Target, a cytochrome c domain-containing protein from Pseudomonadota: MVKFSCMLVLSLSMSNAFAMDDAAILEQGRKLFQTDADPACAICHTLADAGTKGKIGPVLDVLKPSEERVLNALKNGKGGMPPFVDHLTADQMKILAKYVSTVTGGNNP

Starting antibody Fv, heavy (HC) and light (LC) chains each numbered sequentially: VH: QVQLVQSGAEVKKPGASVKVSCKGSGYTFTDYFIHWVRQAPGQRLEWIGEIFPLYDTTKYNQKFKGRVTLTVDISASTAYMELSSLRSEDTAVYYCARLDTSDDKIALDIWGQGTLVTVSS VL: DVVMTQSPLSLPVTPGEPASISCRSSQSLLRYWGFYSYNWYLQKPGQSPQLLIYGVSNRASGVPDRFSGSGSGTDFTLKISRVEAEDVGVYYCMQISPDTDTFGQGTKVEIK

All structures and binding outcomes here are computed predictions, not measurements.

## Variant 1

Is the HC leucine 99 to isoleucine variant predicted to bind more strongly than its parent, the starting design?

Result: No, more weakly. HC Leu99 rests against target Lys55, which isoleucine only grazes. Branching nearer the backbone probably fits this spot less well.

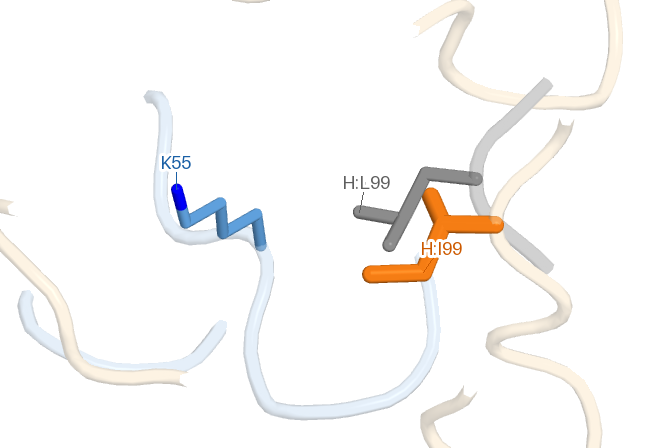
HC leucine 99 to isoleucine, with the old side chain gray, the new one orange and target Lys55 blue. Each close-up shows one of several predicted models, with close polar atoms joined by dashes; some don't hold up in repeat predictions, and the text doesn't count them.

## Variant 2

Will predicted binding loosen after HC phenylalanine 33 to isoleucine and HC threonine 57 to aspartate?

Result: Yes, greatly. In the parent, HC Phe33 meets target Lys55 and HC Thr57 meets target Lys53. The variant cannot be placed reliably, so contacts cannot explain the loss.

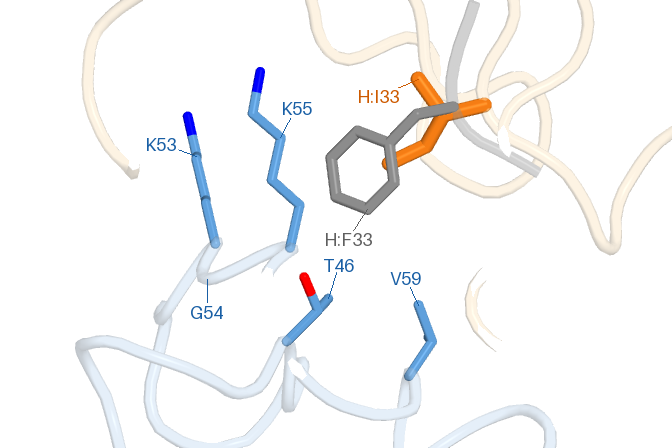
HC phenylalanine 33 to isoleucine, with target Thr46, Lys53, Lys55 and Val59.

## Variant 3

Are HC isoleucine 106 to threonine and LC tyrosine 32 to arginine expected to increase affinity?

Result: Yes, an increase is expected, and this becomes the parent. HC Thr106 keeps the contact with target Ile56 and adds a hydrogen bond to its backbone. LC Arg32 forms a salt bridge with target Asp38, where tyrosine had no consistent partner. The LC Ser97 backbone also gains a hydrogen bond to target Lys55. Either edit, or both, could be responsible.

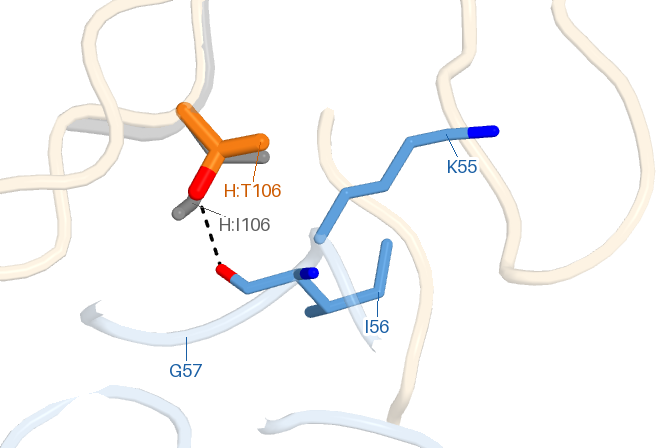
HC isoleucine 106 to threonine, with target Lys55, Ile56 and Gly57.

## Variant 4

Does HC threonine 106 to methionine improve predicted binding, or is it a liability?

Result: It is a large liability. Methionine still lies against target Ile56 but lacks the hydroxyl to bond with its backbone. That bond probably matters, and the extra bulk may also hurt.

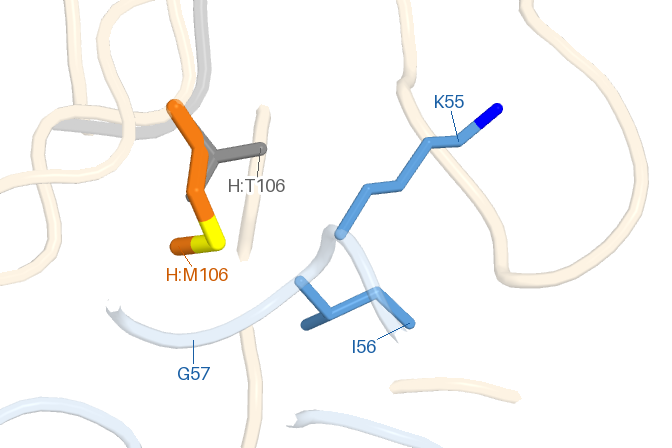
HC threonine 106 to methionine, with target Lys55, Ile56 and Gly57.

## Variant 5

Do HC threonine 58 to glutamate and HC leucine 99 to isoleucine make a stronger predicted binder?

Result: No, a weaker one. HC residue 58 only brushes target Lys53 either way, and HC Ile99 retains contact with target Lys55. That lysine gains HC Thr101 as a neighbor, but loses its bond to LC Ser97 and now sits near HC Lys59, whose like charge may repel it.

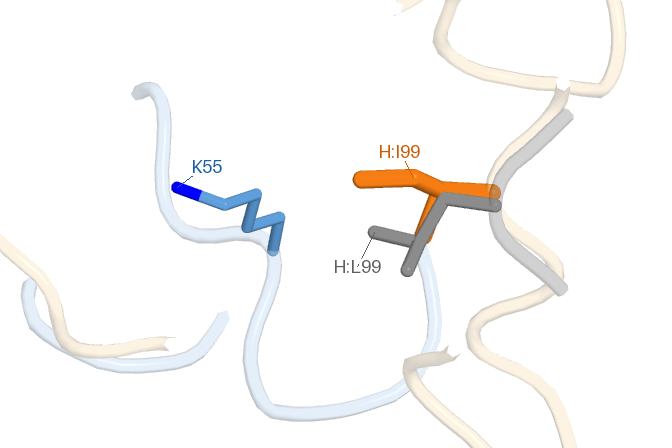
HC leucine 99 to isoleucine, with target Lys55.

## Variant 6

Will the target be held less tightly after HC aspartate 103 to glutamate and LC tryptophan 33 to serine?

Result: Yes, far less tightly, by prediction. In the parent, HC Asp103 skims target Pro58 and LC Trp33 leans on target Pro39. Losing the large ring is a plausible cause, but the edits came together and the modelled complex is unreliable.

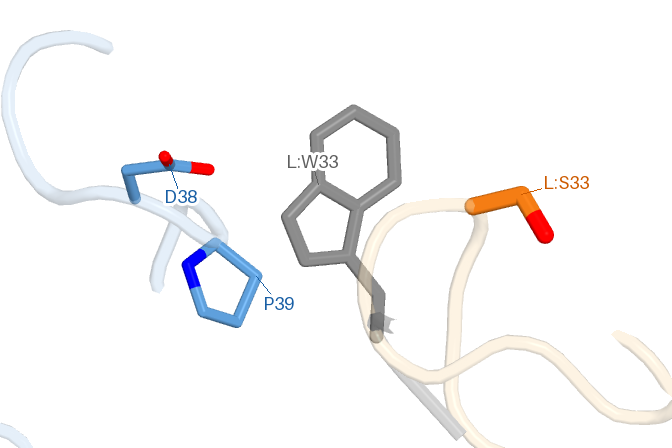
LC tryptophan 33 to serine, laid onto the parent's pose, with target Asp38 and Pro39.

## Variant 7

Is HC phenylalanine 52 to leucine expected to raise affinity?

Result: Yes, a rise is expected, and the edit is carried forward. Phenylalanine contacts target Val59, whereas leucine contacts target Thr46 as well, suggesting that a branched aliphatic group fits better than a flat ring. Elsewhere, HC Thr101 meets target Gly57, and HC Asp104 hydrogen-bonds to the target Gly79 backbone.

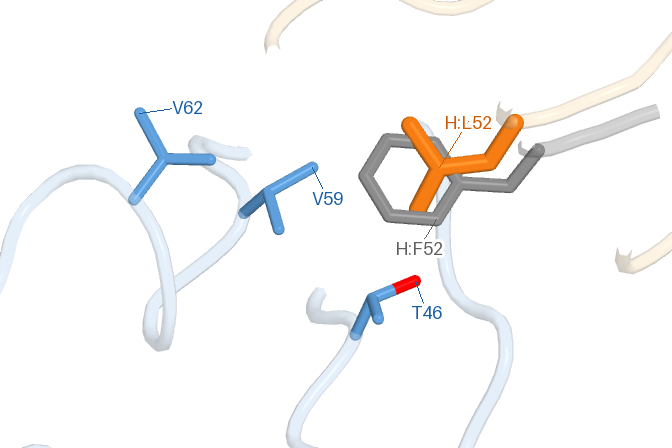
HC phenylalanine 52 to leucine, with target Thr46, Val59 and Val62.

## Variant 8

Do HC threonine 106 to asparagine and LC proline 98 to glutamate help or hurt predicted binding?

Result: They hurt. Asparagine preserves both the packing and the backbone bond at target Ile56. LC Glu98, however, only grazes target Ile43, which proline sat against, and HC Thr101 leaves target Gly57. A charge may suit the nonpolar isoleucine poorly, though neither edit is tested alone.

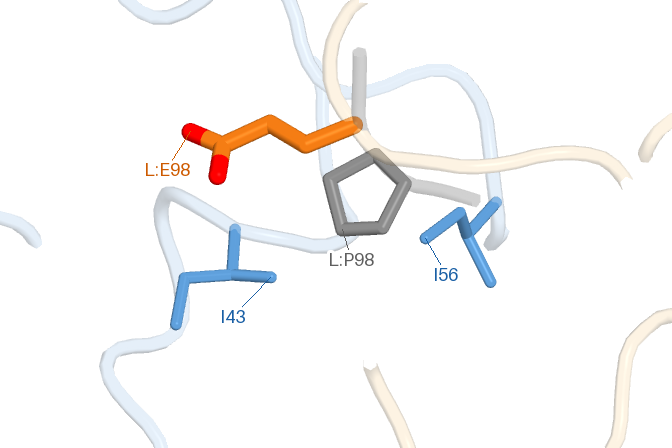
LC proline 98 to glutamate, with target Ile43 and Ile56.

## Variant 9

Is a variant with HC tyrosine 55 to leucine and LC serine 37 to isoleucine predicted to bind more strongly?

Result: Yes, and it becomes the parent. LC Ile37 adds nonpolar contact with target Ile56, where serine made no lasting contact. HC Leu55 keeps target Ala48 but gives up tyrosine's contacts with target Thr46 and Asp61, including a hydrogen bond. HC Thr58 and Lys59 now engage target Lys53, while the links to target Gly57 and Gly79 disappear. Neither edit can be credited separately.

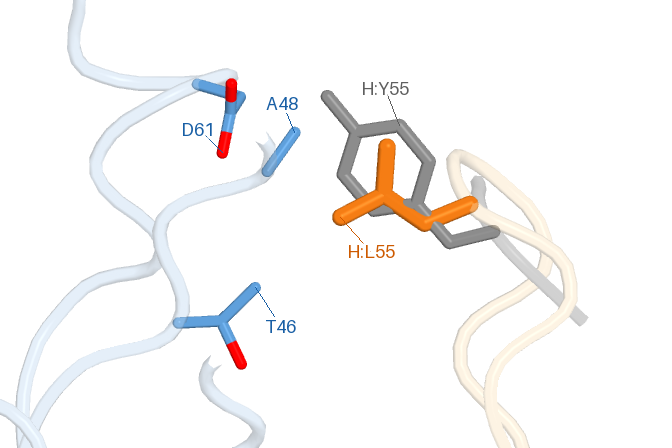
HC tyrosine 55 to leucine, with target Thr46, Ala48 and Asp61.

## Variant 10

Will modelled binding be less tight after HC leucine 52 to histidine?

Result: Yes, much less tight. Histidine keeps target Val59 but loses target Thr46. HC Leu55 shifts from target Ala48 to Thr46, and LC Trp33 loses contact with target Asp38. A polar ring seems a poor match for the surface that leucine covers.

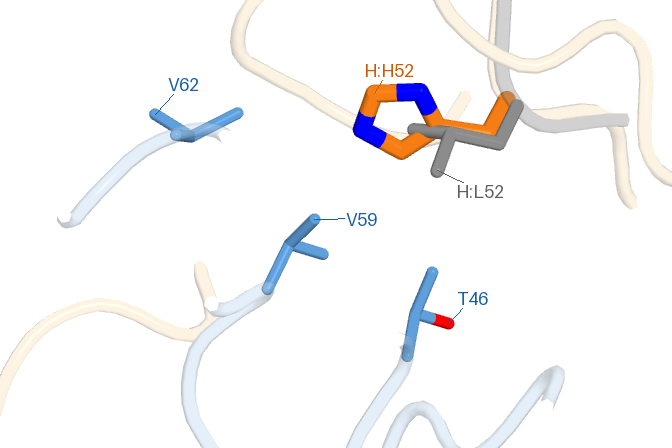
HC leucine 52 to histidine, with target Thr46, Val59 and Val62.

## Variant 11

Are LC tryptophan 33 to leucine and LC proline 98 to asparagine expected to increase affinity?

Result: No; a decrease is expected. Tryptophan covers target Asp38 and Pro39, while leucine merely skims target Pro39 and Ile43. Asparagine keeps proline's contact with target Ile43 and hydrogen-bonds to its backbone, and LC Ser97 bonds to target Lys55. The new bonds apparently fail to offset the lost packing or proline's rigidity.

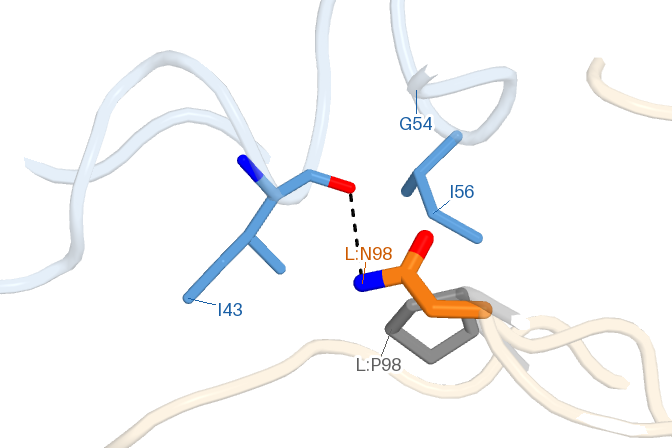
LC proline 98 to asparagine, with target Ile43, Gly54 and Ile56.

## Variant 12

Does LC arginine 32 to lysine improve predicted binding, or is it a liability?

Result: Neither; it is about neutral, and the parent keeps arginine. Lysine hardly reaches target Asp38, so the salt bridge is lost at little cost. A nearby positive charge may suffice, or this position may contribute little.

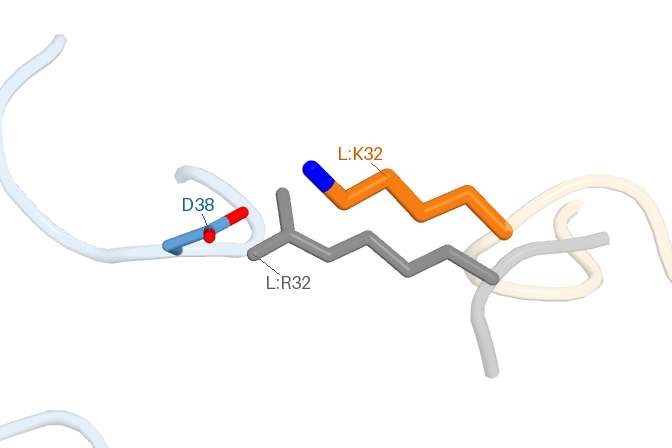
LC arginine 32 to lysine, with target Asp38.

## Variant 13

Is the HC leucine 52 to glycine variant a stronger predicted binder than the parent?

Result: No, far weaker. Without a side chain, the contacts with target Thr46 and Val59 vanish. HC Thr58 and Lys59 also release target Lys53, perhaps because glycine loosens their loop. Gains elsewhere at target Gly57 and Lys55 do not compensate.

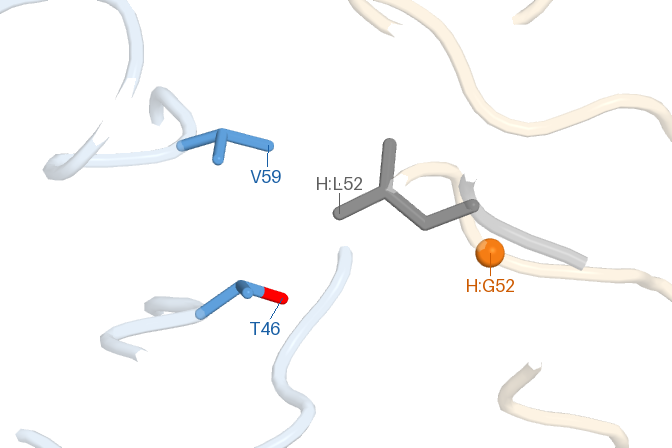
HC leucine 52 to glycine, with target Thr46 and Val59.

## Variant 14

Will predicted binding loosen after HC phenylalanine 33 to tyrosine and HC threonine 106 to serine?

Result: Yes, it loosens. Tyrosine keeps the ring's contacts with target Lys55 and Val59 and adds a hydrogen bond to target Thr46. Serine still touches target Ile56, but its hydrogen bond moves to the target Lys55 backbone, and LC Pro98 loses target Ile43. These shifts may outweigh the gains, though the responsible edit is unclear.

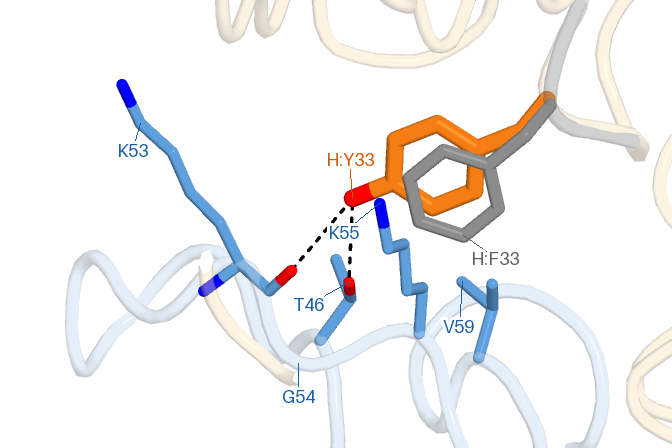
HC phenylalanine 33 to tyrosine, with target Thr46, Lys53, Lys55 and Val59.

## What the predictions favor

Variant 9 is the overall best: VH: QVQLVQSGAEVKKPGASVKVSCKGSGYTFTDYFIHWVRQAPGQRLEWIGEILPLLDTTKYNQKFKGRVTLTVDISASTAYMELSSLRSEDTAVYYCARLDTSDDKTALDIWGQGTLVTVSS VL: DVVMTQSPLSLPVTPGEPASISCRSSQSLLRRWGFYIYNWYLQKPGQSPQLLIYGVSNRASGVPDRFSGSGSGTDFTLKISRVEAEDVGVYYCMQISPDTDTFGQGTKVEIK

It carries HC Leu52, Leu55 and Thr106 with LC Arg32 and Ile37. Its interface is confidently modelled, and its predicted binding is far better than the starting design's.

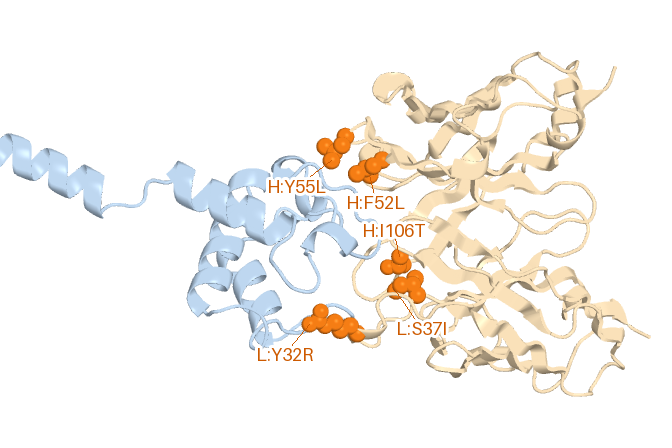
The final complex, with the target pale blue, the binder pale orange and side chains that differ from the start as orange spheres.

The modelled interface centers on target Lys55, which pairs with acidic HC Glu50 and LC Asp101 and is flanked by HC Phe33, His35 and Leu99 and LC Ile96. For target Ile56, the predictions favor threonine at HC 106, offering both packing and a backbone hydrogen bond. Against target Thr46 and Val59, they favor a medium-sized aliphatic side chain, leucine, at HC 52.

Evidence from paired edits is less direct, but supports nonpolar HC Leu55 and LC Ile37, the broad ring of LC Trp33, and LC Pro98 beside target Ile43. Arginine and lysine serve about equally at LC 32.

The predictions disfavor histidine or glycine at HC 52, methionine at HC 106 and isoleucine at HC 99. They also caution against adding hydrogen bonds at the expense of existing packing.